Client: My target is a Bacillota protein containing a phosphomevalonate dehydratase small subunit-like domain.

Its sequence is: MEKIVLQGRGVIPGIVEGKALVCADSITGWGGIDPETGVIKDYENINKGKSIKDTILIMPGSKGSNGWSCYFGAARAAGSAPRGWAFSKIDSSAGVASAVMQIPTVVDFSKEDDPCVRVKTGDFVRLDGTKGTLEILKASLQ

My starting minibinder, 94 residues long, is: SSNLSPAERERLKNLAILVSELIAPEMEEEYKDNPYVQEAIKKLREMREAAKKLDKAEVERLKKELEAMLKAAKENPALSGKEFRYLILFILKI

In silico complex, binder last:
Amino acid sequence: MEKIVLQGRGVIPGIVEGKALVCADSITGWGGIDPETGVIKDYENINKGKSIKDTILIMPGSKGSNGWSCYFGAARAAGSAPRGWAFSKIDSSAGVASAVMQIPTVVDFSKEDDPCVRVKTGDFVRLDGTKGTLEILKASLQ
Amino acid sequence: SSNLSPAERERLKNLAILVSELIAPEMEEEYKDNPYVQEAIKKLREMREAAKKLDKAEVERLKKELEAMLKAAKENPALSGKEFRYLILFILKI
């Protein structure tokens, strides 16, 4: 039984497990989520209607749009934050969001270990912000 | 202003960045016809400038004013929507 461990860089320590939500197109900052529920509202987003709440949220990075960090902060204030998150490559908006969210954060994966490619929504994963790893514990069906 | 710890300085710098992200043109346009929210945006602009100057006392004064506005909006939901209230709540917790 092969275990898949993706290596990145730990930014905010901590170990969390949960179902992955893979947002390969990221999430629009302004109005992209409903802070009360964590539901993705982005028109044209493949994950529209799914909630970030209690997920391991996987994105390529921020979109760098206005309000990006604030909407995730609002989601945390309302109790709808993800358990932890991973970014294929860190950027300034994702860095600020990670600093204020203080949830386990892993970033800067190699192209071969890109979590947006390697992980599927619904996979059960372990995110380790101390070791800087994202492990697929149980792959989803299909 | 007064002597600030490194943690206090970092919080004020992050606050200035986050408030700048919040009061960008999208927020101003969405709420352009809401005078209650426009007054809150004015206070947020003042808070951004105070945070840039590391003026903790002015930031705390403006947070108390925004907190009072948030409380009033919770008691009278017609003043603002839930989304705006959670955005302000987040800023107040920084």
């Amino acid at each position: 039984m092969e275990k898949i461990v993706l290596q990145g860089r730990g930014v905010i320590p901590g170990i969390v497990e949960g179902k992955a939500l893979v947002c390969a197109d990221s999430i629009t900052g302004w109005g992209g989520i409903d802070p009360e529920t964590g539901v993705i509202k982005d028109y044209e987003n493949i994950n529209k209607g799914k909630s970030i709440k209690d997920t391991i949220l996987i994105m390529p990075g921020s979109k760098g749009s206005n309000g990006w960090s604030c909407y995730f902060g609002a989601a945390r204030a309302a109790g709808s934050a993800p358990r932890g998150w991973a970014f294929s490559k860190i950027d300034s908006s994702a860095g600020v969001a990670s600093a204020v969210m203080q949830i386990p954060t892993v970033v800067d994966f190699s192209k071969e270990d890109d979590p947006c490619v390697r992980v599927k929504t619904g996979d059960f994963v372990r995110l380790d912000g101390t070791k800087g790893t994202l492990e697929i514990l149980k792959a989803s069906l299909q | 202003s007064s002597n600030l710890s490194p943690a206090e300085r970092e919080r004020l710098k992050n606050l200035a960045i986050l408030v700048s992200e919040l009061i960008a043109p999208e927020m101003e346009e969405e709420y352009k016809d809401n005078p209650y929210v426009q007054e809150a945006i004015k206070k947020l602009r003042e808070m951004r400038e105070a945070a840039k100057k590391l003026d903790k006392a002015e930031v705390e004064r403006l947070k108390k004013e925004l907190e009072a506005m948030l409380k009033a909006a919770k008691e009278n939901p017609a003043l603002s929507g839930k989304e705006f209230r959670y955005l302000i709540l987040f800023i107040l917790k920084i």

Where does it sit?

Consultant: On a helical patch of the target that includes Cys70, Gly73, Ala74 and Val100, bordered by loops carrying Trp30, Glu36 and Asn66. The binder meets it with helices 1, 2 and 5. All the structures and outcomes here come from computation rather than experiment. Each candidate is compared with the baseline, the best design so far.

Client: What does F90V do, in the binder's helix 5?

Consultant: It is predicted to weaken binding. Phe90 lies against target Cys70, Gly73 and Val100, and with valine no reliable pose emerges. A short, branched side chain probably cannot cover that surface.

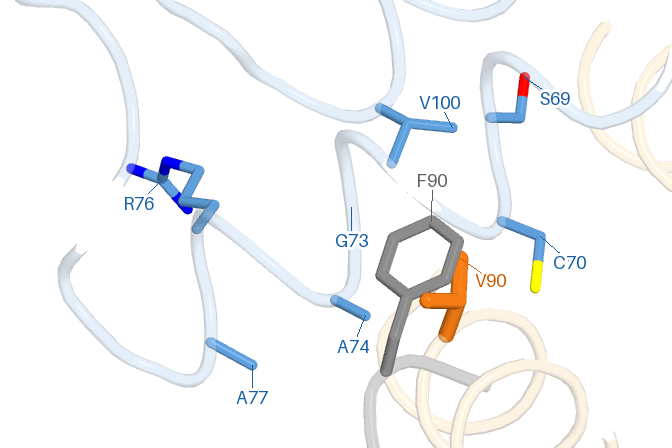
F90V near target Cys70, Gly73 and Val100, with the old side chain gray, the new one orange and target residues blue. These views use one predicted model apiece and draw its polar contacts as dashes; the discussion ignores those that don't recur across predictions.

Client: And F90Y?

Consultant: This too is predicted to weaken binding, and the binder's placement is uncertain. Tyrosine keeps the ring but adds a hydroxyl, which may lack room or a partner near target Gly73 and Val100.

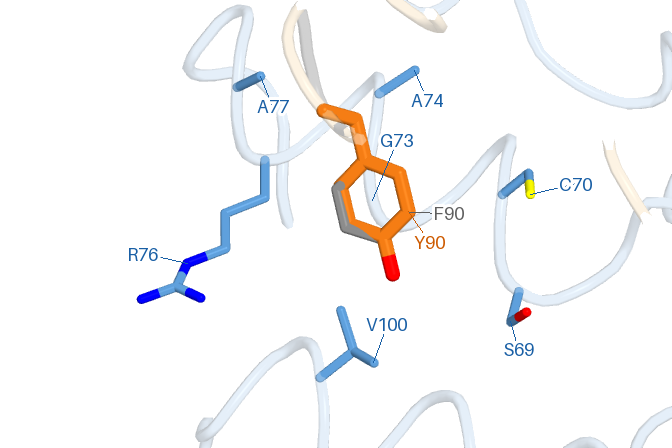
F90Y beside target Cys70, Gly73 and Val100.

Client: What about F90H?

Consultant: Predicted binding is essentially unchanged, so Phe90 stays. Histidine keeps target Gly73 and Val100 but loses Cys70. Elsewhere, binder Glu83 trades packing against target Tyr71 for a salt bridge to Lys41, and binder Tyr86 reaches target Ala74. Position 90 seems to suit a flat ring no longer than phenylalanine's.

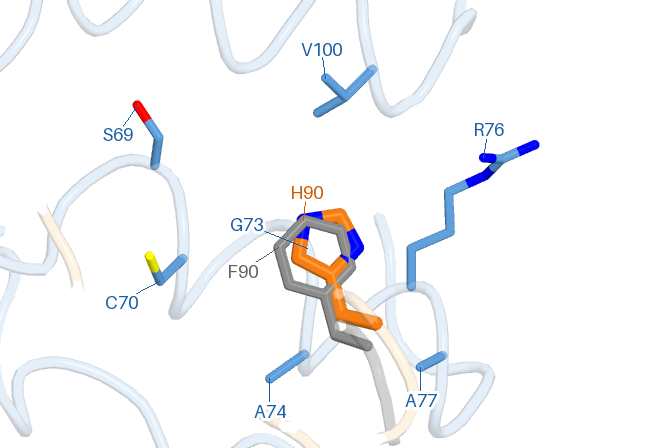
F90H with target Cys70, Gly73 and Val100.

Client: How does L18A, in helix 1, fare?

Consultant: It is predicted to strengthen binding greatly, and becomes the baseline. Leu18 presses against target Ser69, Cys70, Val96 and Val100, whereas alanine only grazes the first three. Binder Phe90 gains target Ser69 and binder Tyr86 gains target Ala74, although binder Glu30 loses its hydrogen bond to target Trp30. Leucine may crowd the interface, keeping helix 5 from settling.

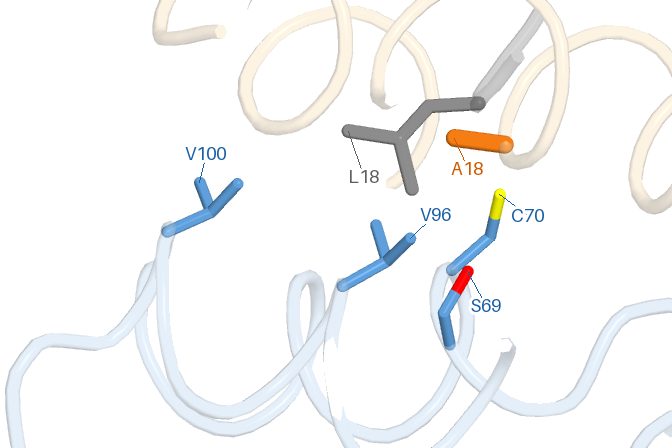
L18A facing target Ser69, Cys70, Val96 and Val100.

Client: What happens with Y86D/L87M in helix 5?

Consultant: The pair is predicted to weaken binding sharply, leaving no dependable pose. In the baseline, Tyr86 covers target Glu36, Ala74, Ala77 and Ala78, while Leu87 meets target Cys70, Tyr71 and Ala74. Aspartate would replace a broad ring with negative charge near that glutamate, but neither edit can be blamed alone.

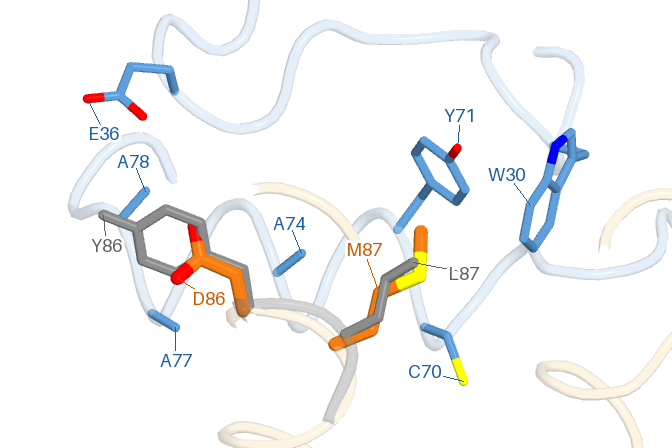
Y86D/L87M among target Glu36, Cys70, Tyr71 and Ala74.

Client: And A24N, in the loop between helices 1 and 2?

Consultant: This candidate is predicted to strengthen binding substantially and is carried forward. Alanine touches only target Asn66; asparagine also reaches target Trp30. Binder Glu30 recovers its hydrogen bond to that tryptophan. Helix 1 rearranges its contacts too: Ala18 gains target Val100, and Glu21 replaces Asn14 and Ile17 against target Val96 while losing its backbone hydrogen bond to target Gly67. The gain plausibly comes from enclosing the tryptophan more fully.

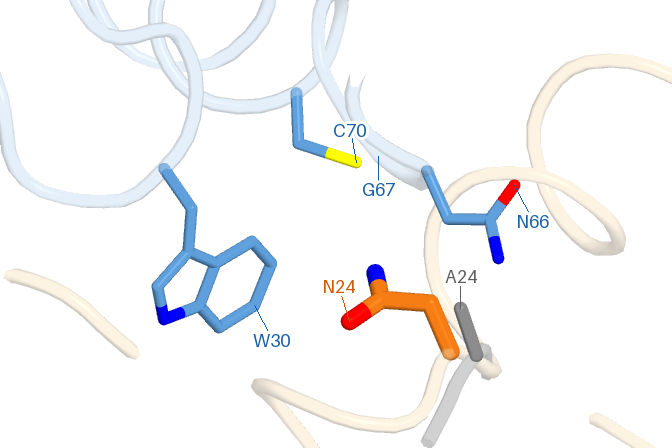
A24N by target Trp30 and Asn66, with the old binder overlaid on the new pose.

Client: What about N24Q/L87E?

Consultant: Binding is predicted to weaken severely, with no trustworthy placement. Glutamine lengthens the side chain fitted against target Trp30 and Asn66. Glutamate puts charge where Leu87 nestles among target Trp30, Cys70, Tyr71 and Ala74. Burying a charge is usually costly, though either edit could contribute.

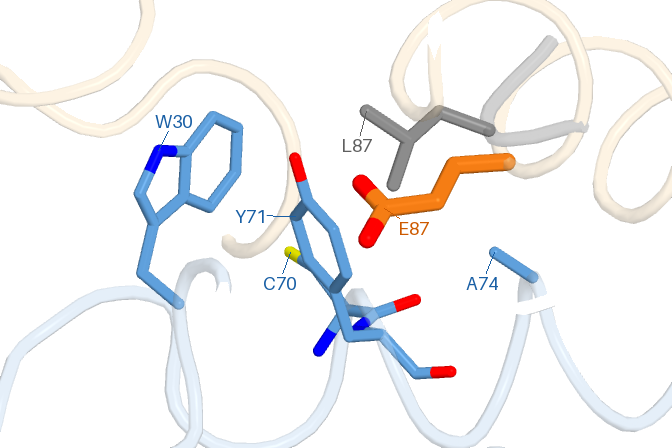
L87E overlaid on the earlier pose, near target Trp30, Cys70, Tyr71 and Ala74.

Client: And N24D/E30R, in the loop and helix 2?

Consultant: Together they are predicted to weaken binding greatly, and the pose is unresolved. Binder Asn24 and Glu30 both engage target Trp30. Aspartate adds charge beside its ring, and arginine cannot accept a hydrogen bond as glutamate does. Their separate effects are unknown.

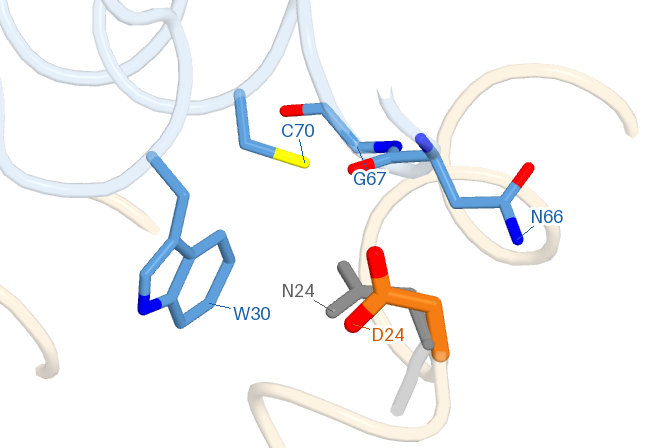
N24D overlaid on the earlier pose, beside target Trp30 and Asn66.

Client: How does A18I/E26W compare?

Consultant: It is predicted to weaken binding considerably, and the binder sits differently. Position 18 moves from target Val100 to Ser92 and Gly95. In helix 2, Glu26 rests against target Trp30, but its replacement finds no stable contact. Renewed crowding at 18 would fit the leucine result, although this pair does not isolate it.

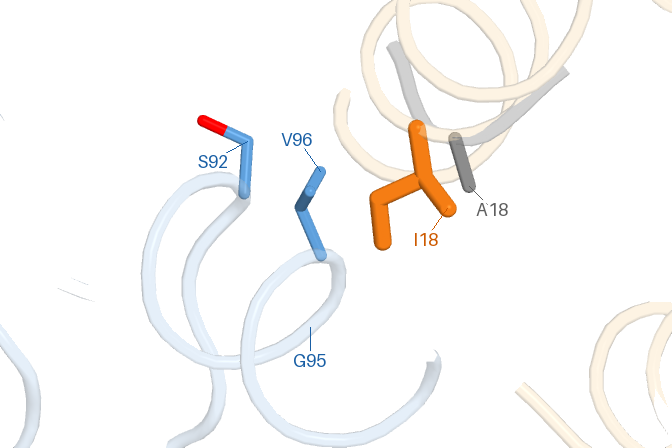
A18I near target Ser92, Gly95 and Val96, with the old binder overlaid on the new pose.

Client: What does L22W do in helix 1?

Consultant: That edit is predicted to weaken binding drastically. Leu22 fits against target Trp30 and Cys70, and tryptophan yields no convincing complex, probably because it is too bulky for the space.

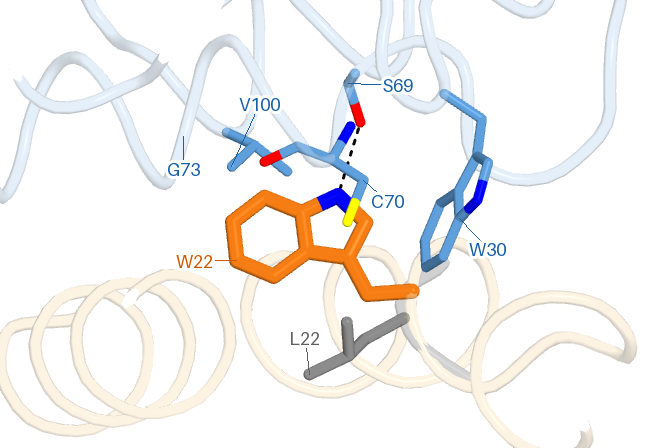
L22W beside target Trp30 and Cys70.

Client: And E83I/F90M in helix 5?

Consultant: These edits are predicted to weaken binding markedly. Isoleucine still touches target Pro35 and Tyr71, but loses Glu83's salt bridge to target Lys41 and hydrogen bond to Tyr71. Methionine keeps target Gly73 and Val100 but loses Arg76. Nearby, binder Tyr86 and Leu87 lose target Pro35 and Tyr71, respectively. The missing ring at 90 may matter, but so may the branched residue at 83.

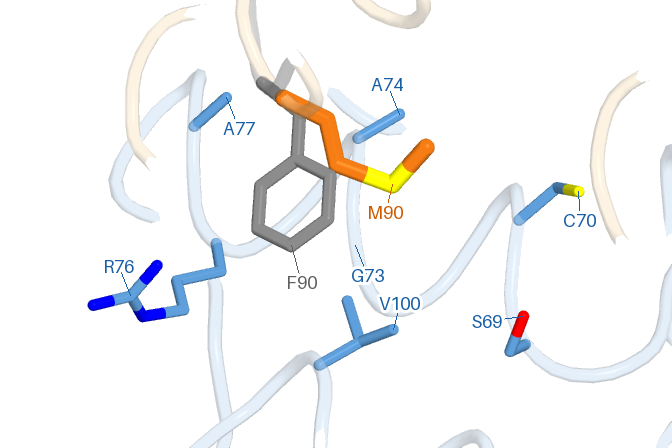
F90M with target Gly73, Arg76 and Val100.

Client: What comes of N24A/M27F?

Consultant: Binding is predicted to weaken by a wide margin. Ala24 keeps target Asn66 but loses target Trp30, and binder Leu22 also leaves that ring. In helix 2, Phe27 touches the tryptophan just as Met27 does. Undoing A24N could account for the loss, so this says little about phenylalanine.

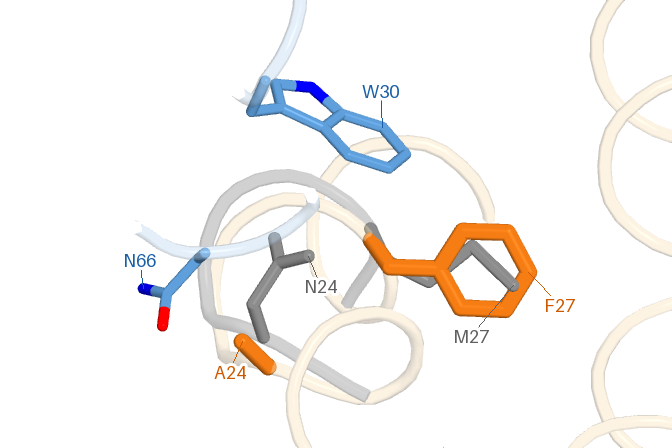
N24A/M27F by target Trp30 and Asn66, with the old binder overlaid on the new pose.

Client: What about E30I alone?

Consultant: It is predicted to weaken binding greatly, with no reliable pose. Isoleucine cannot make binder Glu30's hydrogen bond to target Trp30, which suggests this baseline depends on a polar partner there.

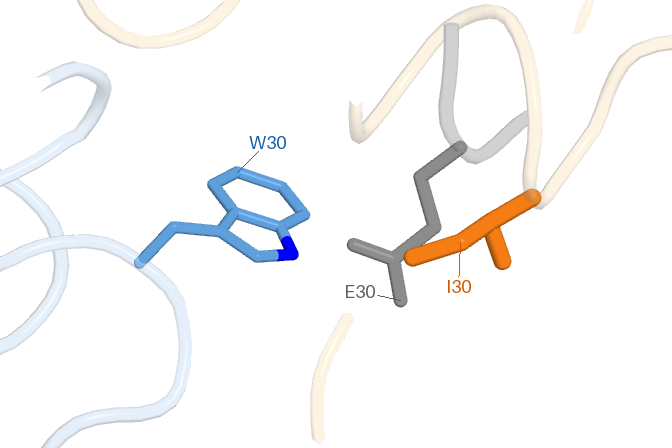
The binder's E30I edit next to target Trp30.

Client: And L22I?

Consultant: Even this conservative edit is predicted to weaken binding sharply. Isoleucine retains target Cys70 but loses target Trp30. The two side chains are the same size, so shape is the likely cause: leucine branches farther from the backbone.

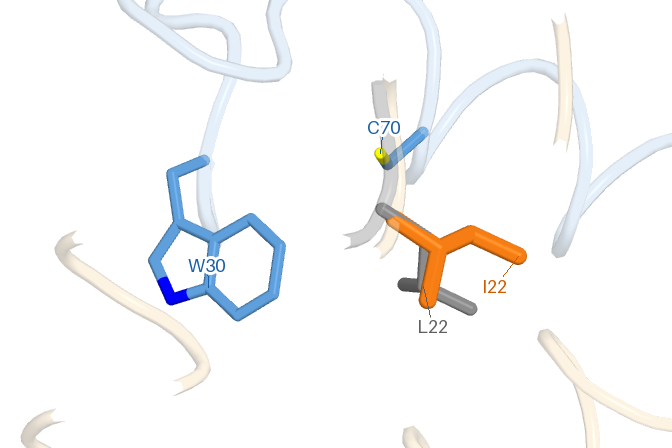
L22I with target Trp30 and Cys70.

Client: How does E83D/Y86D do?

Consultant: This candidate is predicted to weaken binding heavily, and cannot be placed with confidence. Glu83 reaches target Pro35, Lys41 and Tyr71, while Tyr86 covers target Pro35, Ala74 and Ala78 and hydrogen-bonds to Glu36. Short aspartates probably sacrifice packing and repel that glutamate. Y86D again comes with another edit, so its share is uncertain.

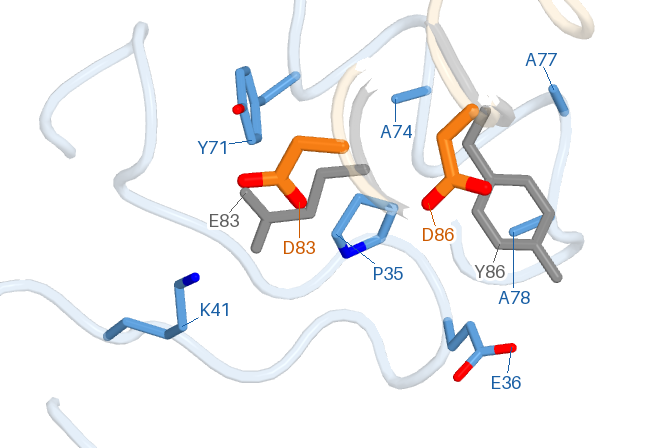
E83D/Y86D overlaid on the earlier pose, near target Pro35, Glu36, Lys41 and Tyr71.

Client: And E83A/K93M, both in helix 5?

Consultant: The pair is predicted to strengthen binding and becomes the baseline. Ala83 still touches target Tyr71, but gives up the hydrogen bond to it, the Lys41 salt bridge and the Pro35 contact. Met93 lies against target Ala77, whose backbone Lys93 hydrogen-bonds to. The contacts alone do not explain the gain. Shedding charges that are costly to strip of water might, but neither edit can take sole credit.

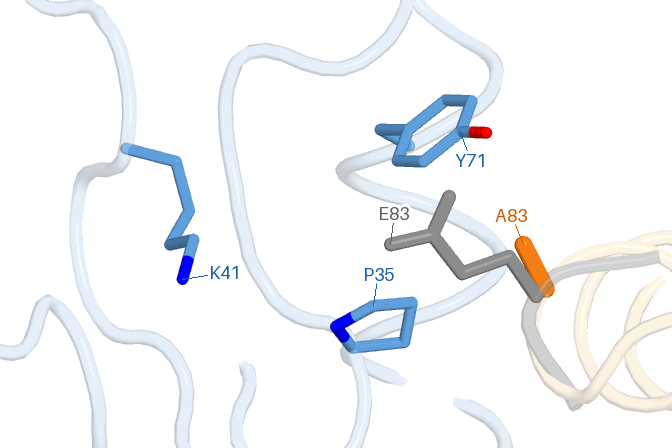
E83A near target Pro35, Lys41 and Tyr71.

Client: Which design is best overall?

Consultant: The one carrying L18A/A24N/E83A/K93M. Together these edits are predicted to strengthen binding greatly over the start, and the interface is modelled with confidence.

Its sequence is: SSNLSPAERERLKNLAIAVSELINPEMEEEYKDNPYVQEAIKKLREMREAAKKLDKAEVERLKKELEAMLKAAKENPALSGKAFRYLILFILMI

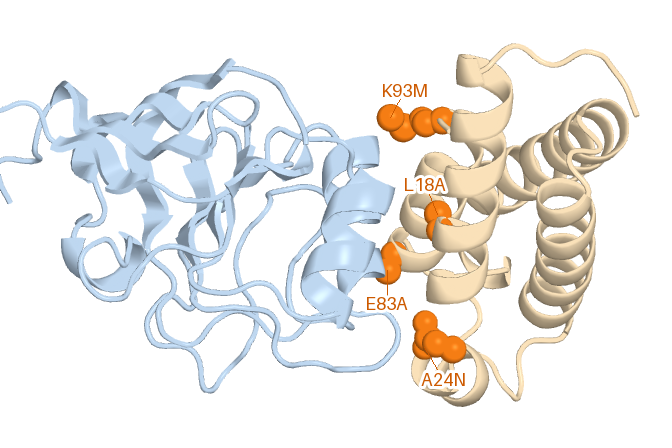
The whole final complex, with the target pale blue, the binder pale orange and the L18A/A24N/E83A/K93M side chains as orange spheres.

Client: So what does this target want from a binder?

Consultant: The predictions favor surrounding target Trp30 with binder Leu22, Asn24, Glu26 and Met27, plus a hydrogen bond from binder Glu30. Single edits support leucine's shape at 22, asparagine over alanine at 24 and a hydrogen-bond acceptor at 30. Helix 1 does best with a small residue at 18, facing target Val100, while its Glu21 hydrogen-bonds to target Ser69.

On helix 5, they favor a compact flat ring at 90, phenylalanine or histidine, over target Gly73. Paired edits suggest, less firmly, keeping aromatic Tyr86 and nonpolar Leu87 against the target's alanine-rich surface, and combining Ala83 with Met93.

They argue against bulk at 18, tryptophan or isoleucine at 22, isoleucine at 30, and valine or tyrosine at 90. Acidic residues at 24, 86 and 87 also look worth avoiding, though each appears only alongside another edit.